Substitutions in a nanobody against a Myb-like protein

The target is a Myb-like domain-containing protein from Pentapetalae: MKNSQRTGVRQYNKSEFPRLRWTPELHDHFVEVVERLGGKYRATPKRILQMMSVKGLKISHVKSHLQANSKE

The starting nanobody, numbered sequentially rather than by an antibody scheme: QVQLQESGGGSVQPGGSLTLSCAASGYTDGTVRTGWFRQAPGKENEGVAAIYRRGGITTYADSVKGRFTISRDNAKDTVYLRMNSLKPEDTAIYYCASGVWDPSTRRTRKYWGQGTQVTVSS

Structures and outcomes alike are computed rather than measured, so every verdict on binding is a prediction.

1. In the parent, meaning the best design so far, the nanobody's Val32 (CDR1) rests against the target's Val31, and its Thr108 (CDR3) hydrogen-bonds to the target's Glu72. If we make Val32Ile/Thr108Leu, do we lose affinity? Prediction: yes, affinity falls. The model cannot place this variant reliably. Both side chains grow and leucine has no hydroxyl, so crowding or a lost hydrogen bond could be responsible.

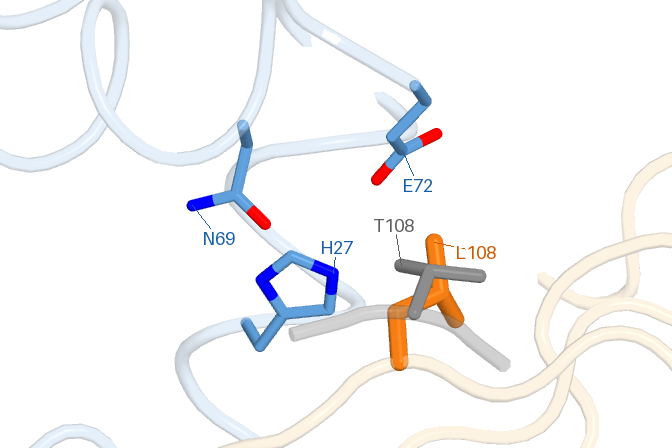
Thr108Leu overlaid on the parent's pose near His27, Asn69 and Glu72, with the old side chain gray, the new one orange and target residues blue. Only one of the repeated predictions is pictured each time, with dashes for its possible hydrogen bonds; the text follows the consensus of the predictions, so the two can differ.

2. Arg33 (CDR1) forms a salt bridge with the target's Glu72, while Asp102 (CDR3) has no lasting contact. Is Arg33Lys/Asp102Asn a better, worse or equivalent binder? Prediction: better, and it becomes the parent. Neither new residue touches the target consistently, so the contacts leave the gain unexplained.

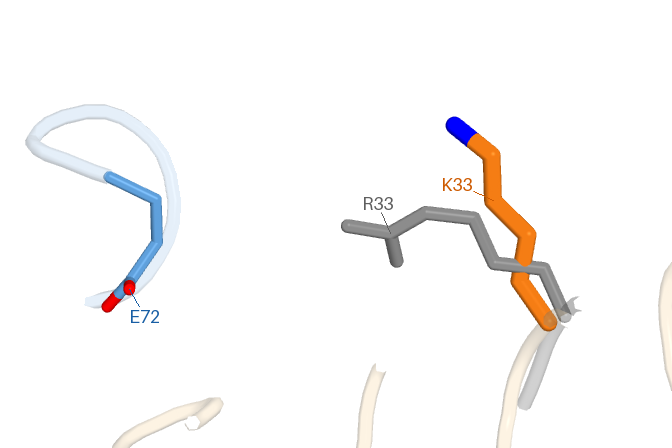
Arg33Lys with the target's Glu72.

3. Asp29 (CDR1) grazes the target's Pro24. Tyr52 (CDR2) lies against the target's Val31 and Glu35, hydrogen-bonding to the latter. What does Asp29Gly/Tyr52Val do to binding? Prediction: it strengthens binding, and both substitutions carry forward. Gly29 makes no stable contact, while Val52 keeps the packing without the hydrogen bond. The nanobody's Lys33 now forms a salt bridge with Glu35, perhaps using room the ring vacates, though neither substitution is tested alone.

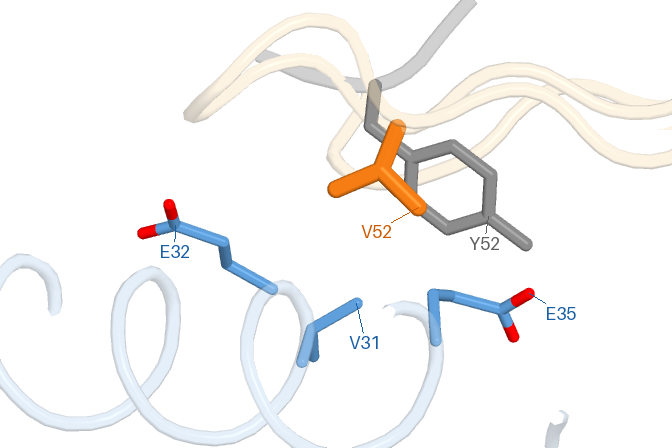
Tyr52Val with the target's Val31, Glu32 and Glu35.

4. In CDR2, Arg54 lies along the target's Asp28, His29 and Glu32, pairing its charge with Glu32, and Ile57 leans on the target's Glu35 and Arg36. Does Arg54Met/Ile57Pro cost affinity? Prediction: yes, affinity falls sharply, and the parent stays. No dependable pose emerges. Methionine gives up the salt bridge, and proline may distort the loop.

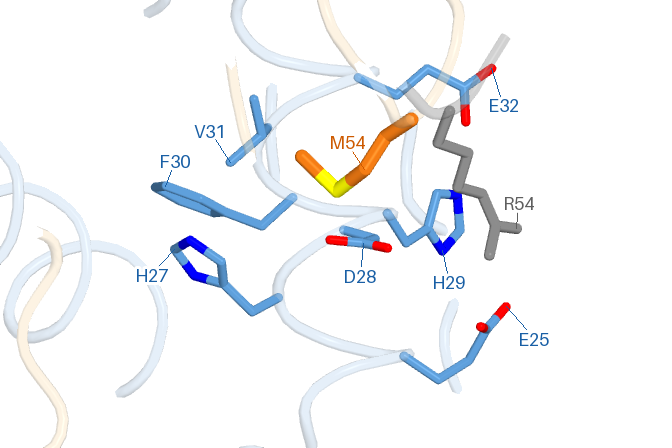
Arg54Met overlaid on the parent's pose near the target's Asp28, His29 and Glu32.

5. Ile57 still contacts Glu35 and Arg36, while Arg107 (CDR3) only brushes the target's Ala68, Asn69 and Lys71. Evaluate Ile57Lys/Arg107His: better, worse or equivalent? Prediction: a much worse binder, again with an uncertain pose. Lysine brings positive charge near Arg36, a plausible penalty, but the histidine may contribute too.

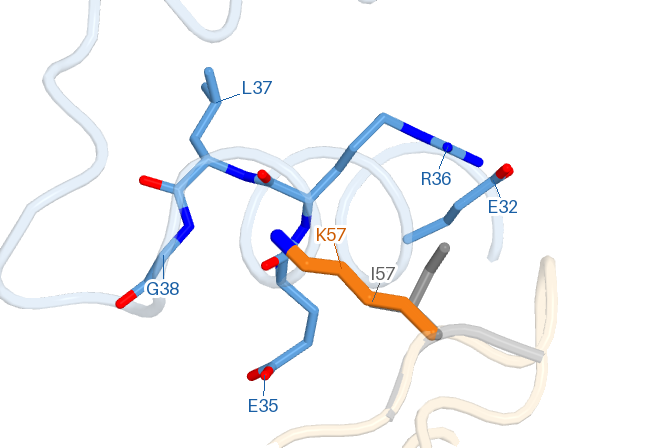
Ile57Lys overlaid on the parent's pose near the target's Glu32, Glu35 and Arg36.

6. The nanobody's Val52 sits against the target's Val31 and Glu35. What does Val52Leu do to binding? Prediction: nothing notable, so valine stays. Leucine touches the same residues, although Lys33 no longer packs against Glu35. The site seems to accept either aliphatic side chain.

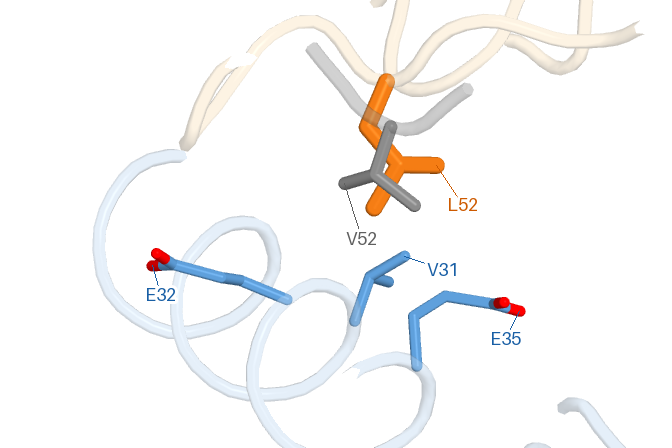
Val52Leu with the target's Val31, Glu32 and Glu35.

7. Arg54 spans the target's Asp28, His29 and Glu32, with a salt bridge to the last. If we make Arg54Thr, do we lose affinity? Prediction: no, affinity is about the same, and the parent is retained. Threonine reaches only Asp28. The salt bridge appears dispensable, which shifts suspicion in variant 4 toward the proline.

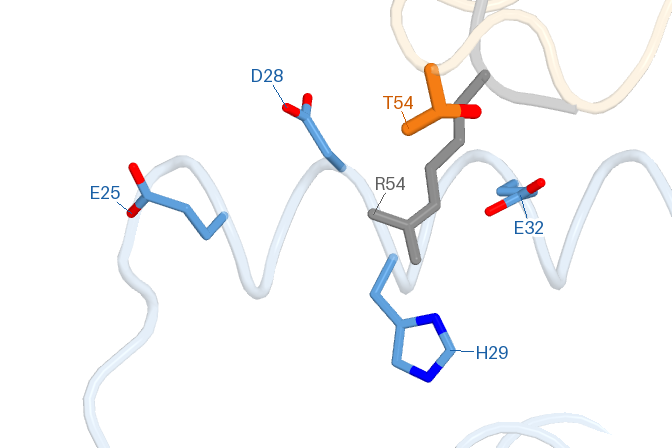
Arg54Thr with the target's Asp28, His29 and Glu32.

8. Val52 contacts the target's Val31 and Glu35, and Thr108 now hydrogen-bonds to its Asn69. Is Val52Tyr/Thr108Tyr better, worse or equivalent? Prediction: far worse, with no convincing placement. Tyrosine fits at 52 in the starting design, so the trouble may be the ring at 108, or a poorer fit at 52 alongside Lys33.

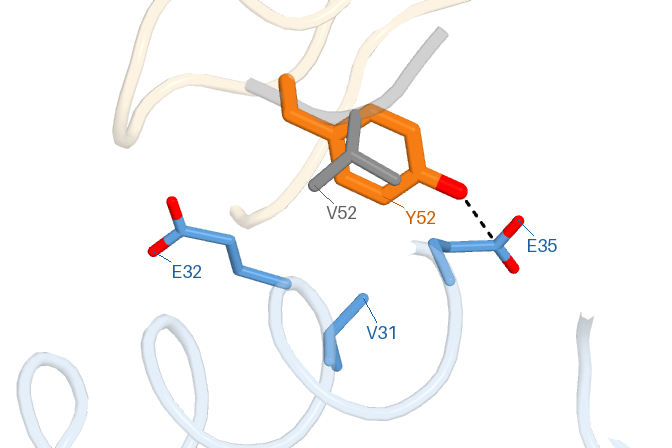
Val52Tyr with the target's Val31, Glu32 and Glu35.

9. Thr108 holds the target's Asn69 through hydrogen bonds, including a backbone one. What does Thr108Asp do to binding? Prediction: binding holds steady, and threonine stays. Aspartate keeps the backbone bond and adds one to the target's His27, while the nanobody's Trp101 loses its bond to Asn69. These changes may roughly cancel.

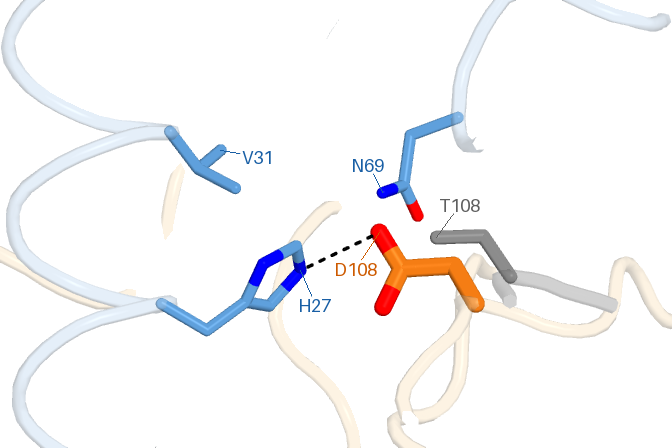
Thr108Asp with the target's His27, Val31 and Asn69.

10. Ile57 rests on Glu35 and Arg36 of the target helix. If we make Ile57Phe, do we lose affinity? Prediction: no, we gain it, and this becomes the parent. Phenylalanine keeps both partners, and Val52 now also touches the target's Glu32. A broad ring probably covers the hydrocarbon stems of these charged side chains better.

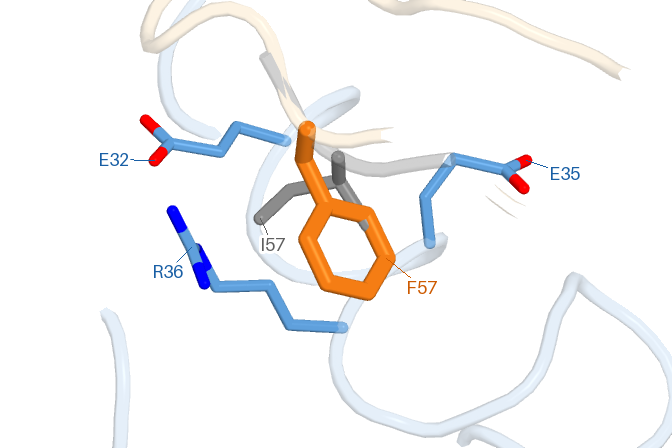
Ile57Phe with the target's Glu32, Glu35 and Arg36.

11. The nanobody's Thr31 (CDR1) has no regular partner, while Thr108 hydrogen-bonds to the target's Asn69. Evaluate Thr31Ile/Thr108Asn: better, worse or equivalent? Prediction: a better binder, and both substitutions are kept. Ile31 makes no lasting contact, and Asn108 simply rests against Asn69. Elsewhere, the nanobody's Thr59 gains a hydrogen bond to Glu35 and its Pro103 meets Pro24, so the benefit may be indirect.

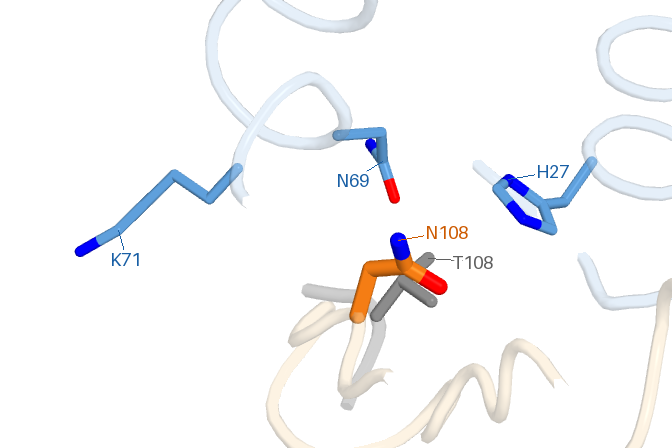
Thr108Asn with the target's His27, Asn69 and Lys71.

12. Val52 touches the target's Val31, Glu32 and Glu35. Trp101 (CDR3) nestles among its Trp22, Thr23, Pro24, His27 and His65 and hydrogen-bonds to Asn69. What does Val52Tyr/Trp101Tyr do to binding? Prediction: it weakens binding greatly. Tyr101 bonds to the backbone of Trp22 but loses Thr23, Pro24 and Asn69. Tyr52 hydrogen-bonds to Glu35, while Lys33 and Thr59 lose their bonds to it. A less well filled pocket and competition for Glu35 could both matter.

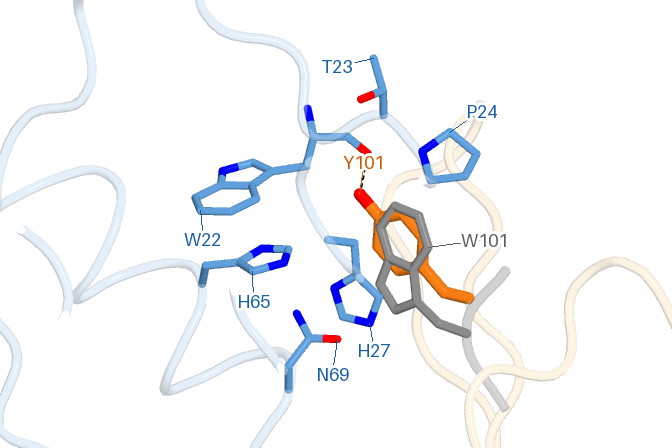
Trp101Tyr with the target's Trp22, Thr23, Pro24, His27, His65 and Asn69.

13. The nanobody's Val32 and Val52 both touch the target's Val31, and Val52 also meets Glu32 and Glu35. Does Val32Phe/Val52Arg cost affinity? Prediction: yes, a great deal, and no trustworthy pose is found. Nearby glutamates might seem to invite arginine, but two large side chains probably crowd the patch around Val31.

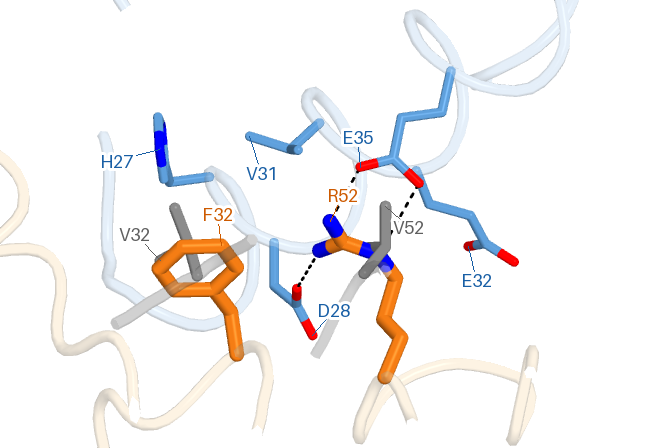
Val32Phe/Val52Arg with the target's Val31, Glu32 and Glu35.

14. Lys33 forms a salt bridge with the target's Glu35, and Arg53 (CDR2) forms one with its Asp28. Is Lys33Arg/Arg53Ser better, worse or equivalent? Prediction: a worse binder. Arg33 only skims Val31 and Glu35, and Ser53 has no stable partner. Losing both bridges is the likely cause, although their shares cannot be separated.

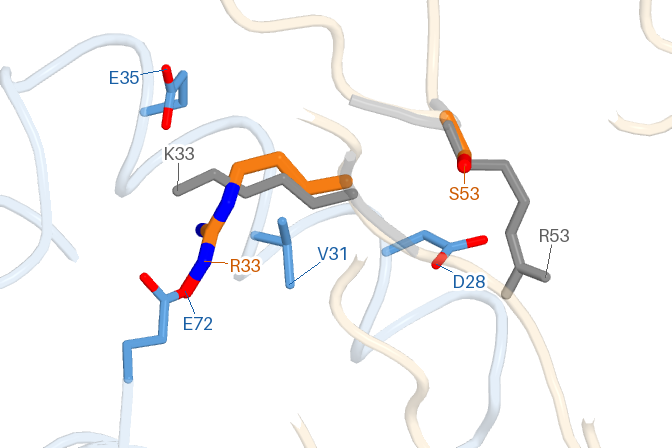
Lys33Arg/Arg53Ser with the target's Asp28, Val31, Glu35 and Glu72.

15. Thr59 (CDR2) sits against the target's Glu35 and hydrogen-bonds to it. What does Thr59Tyr do to binding? Prediction: it weakens binding. Tyrosine makes no consistent contact, probably because its hydroxyl lies too far from the backbone to replace threonine's.

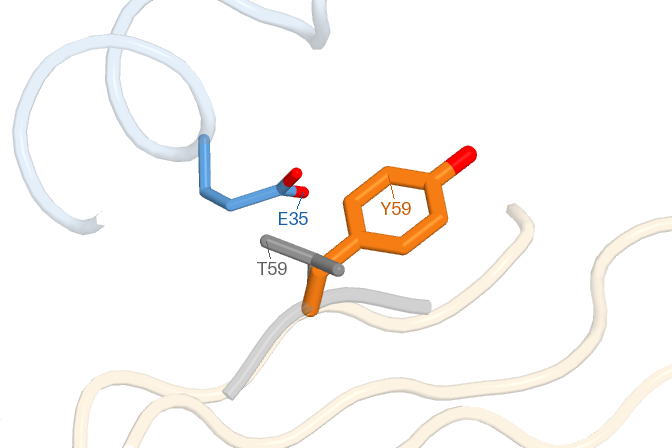
Thr59Tyr with the target's Glu35.

16. Asn108 leans on the target's Asn69. If we make Asn108Gly, do we lose affinity? Prediction: no, affinity is essentially unchanged, and asparagine stays. Glycine makes a backbone hydrogen bond to Asn69, suggesting that little is needed from a side chain here.

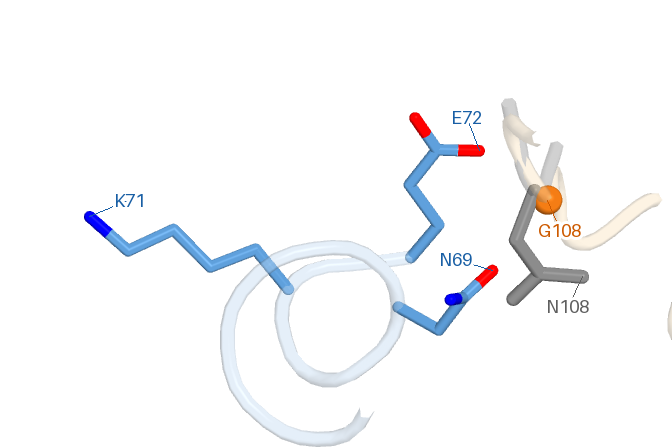
Asn108Gly with the target's Asn69, Lys71 and Glu72.

17. Val32 contacts the target's Val31, and Phe57 covers its Glu35 and Arg36. Evaluate Val32Asn/Phe57Glu: better, worse or equivalent? Prediction: much worse. Asn32 still touches Val31, but Glu57 keeps only Arg36, and Trp101 loses its bond to Asn69. Two hydrophobic contacts turn polar, and Glu35 may repel the new carboxylate.

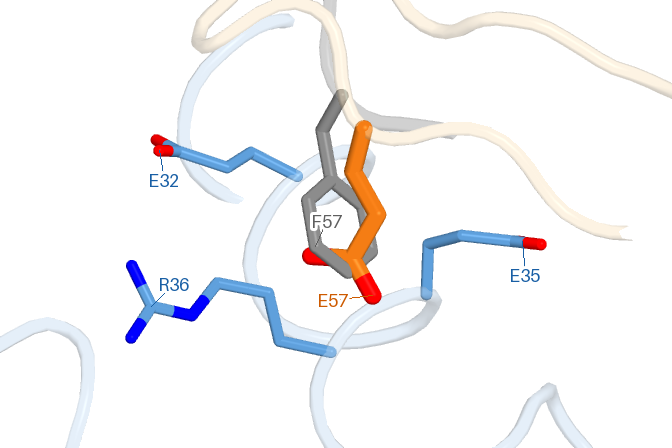
Phe57Glu with the target's Glu32, Glu35 and Arg36.

18. Phe57 lies over the target's Glu35 and Arg36, and Asn108 against its Asn69. What does Phe57Ser/Asn108Asp do to binding? Prediction: it weakens binding severely. Serine scarcely reaches Glu32 and Arg36, Asp108 makes a backbone bond to Asn69, and Val32 loses the target's Val31. Since aspartate is tolerated at 108 in variant 9, the missing ring is the likelier cause.

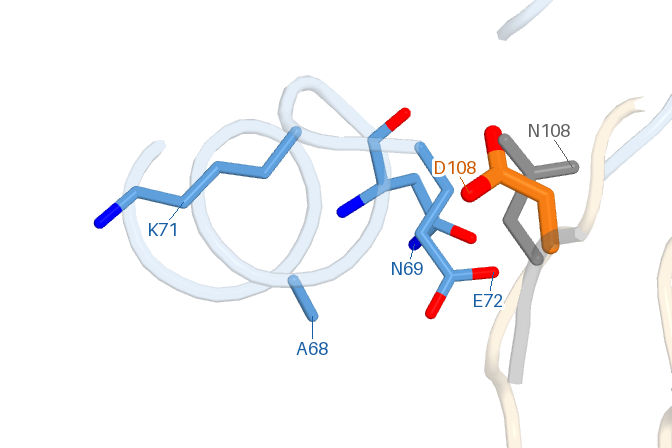
Asn108Asp with the target's Ala68, Asn69, Lys71 and Glu72.

19. Arg54 contacts the target's Asp28, His29 and Glu32, while Phe57 contacts Glu35 and Arg36. If we make Arg54Thr/Phe57Ile, do we lose affinity? Prediction: yes, affinity falls. Thr54 touches Asp28 and hydrogen-bonds to Glu32, Ile57 meets Glu32, Glu35 and Arg36, and Trp101 loses its bond to Asn69. Variants 7 and 10 point to the loss of phenylalanine as the main cost.

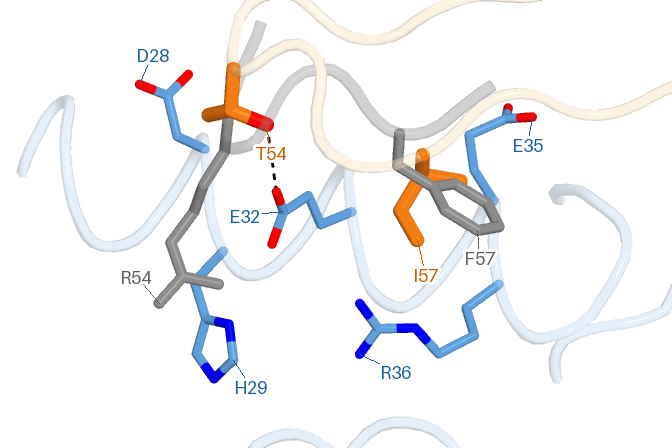
Arg54Thr/Phe57Ile with the target's Asp28, His29, Glu32, Glu35 and Arg36.

The best design is variant 11, carrying Asp29Gly/Thr31Ile/Arg33Lys/Tyr52Val/Ile57Phe/Asp102Asn/Thr108Asn. It is predicted to bind far better than the start, with moderate confidence in the modelled interface.

Its sequence: QVQLQESGGGSVQPGGSLTLSCAASGYTGGIVKTGWFRQAPGKENEGVAAIVRRGGFTTYADSVKGRFTISRDNAKDTVYLRMNSLKPEDTAIYYCASGVWNPSTRRNRKYWGQGTQVTVSS

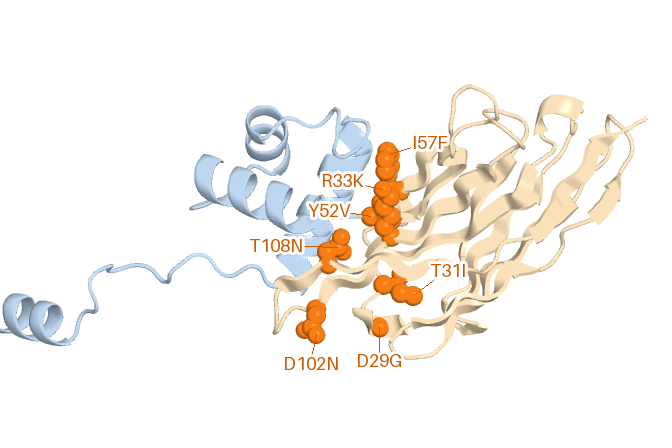
The final complex, with the target pale blue, the nanobody pale orange and side chains that differ from the start as orange spheres.

What, then, does this target want? Along its helix from Pro24 to Arg36, the predictions favor hydrophobic cover: valine at nanobody position 32 and valine or leucine at 52 against the target's Val31, and phenylalanine at 57 over Glu35 and Arg36. They also favor polar partners for the helix's acids, with Lys33 and Thr59 meeting Glu35 and Arg53 meeting Asp28. Trp101 appears to anchor CDR3 among the target's Trp22, Pro24, His27 and His65. Position 54 accepts arginine or threonine, and 108 accepts small polar residues or glycine.

The predictions argue against tyrosine at 59 and, on evidence from paired substitutions only, against bulk at 32, 52 or 108, a smaller ring at 101, and proline, serine or a charge at 57.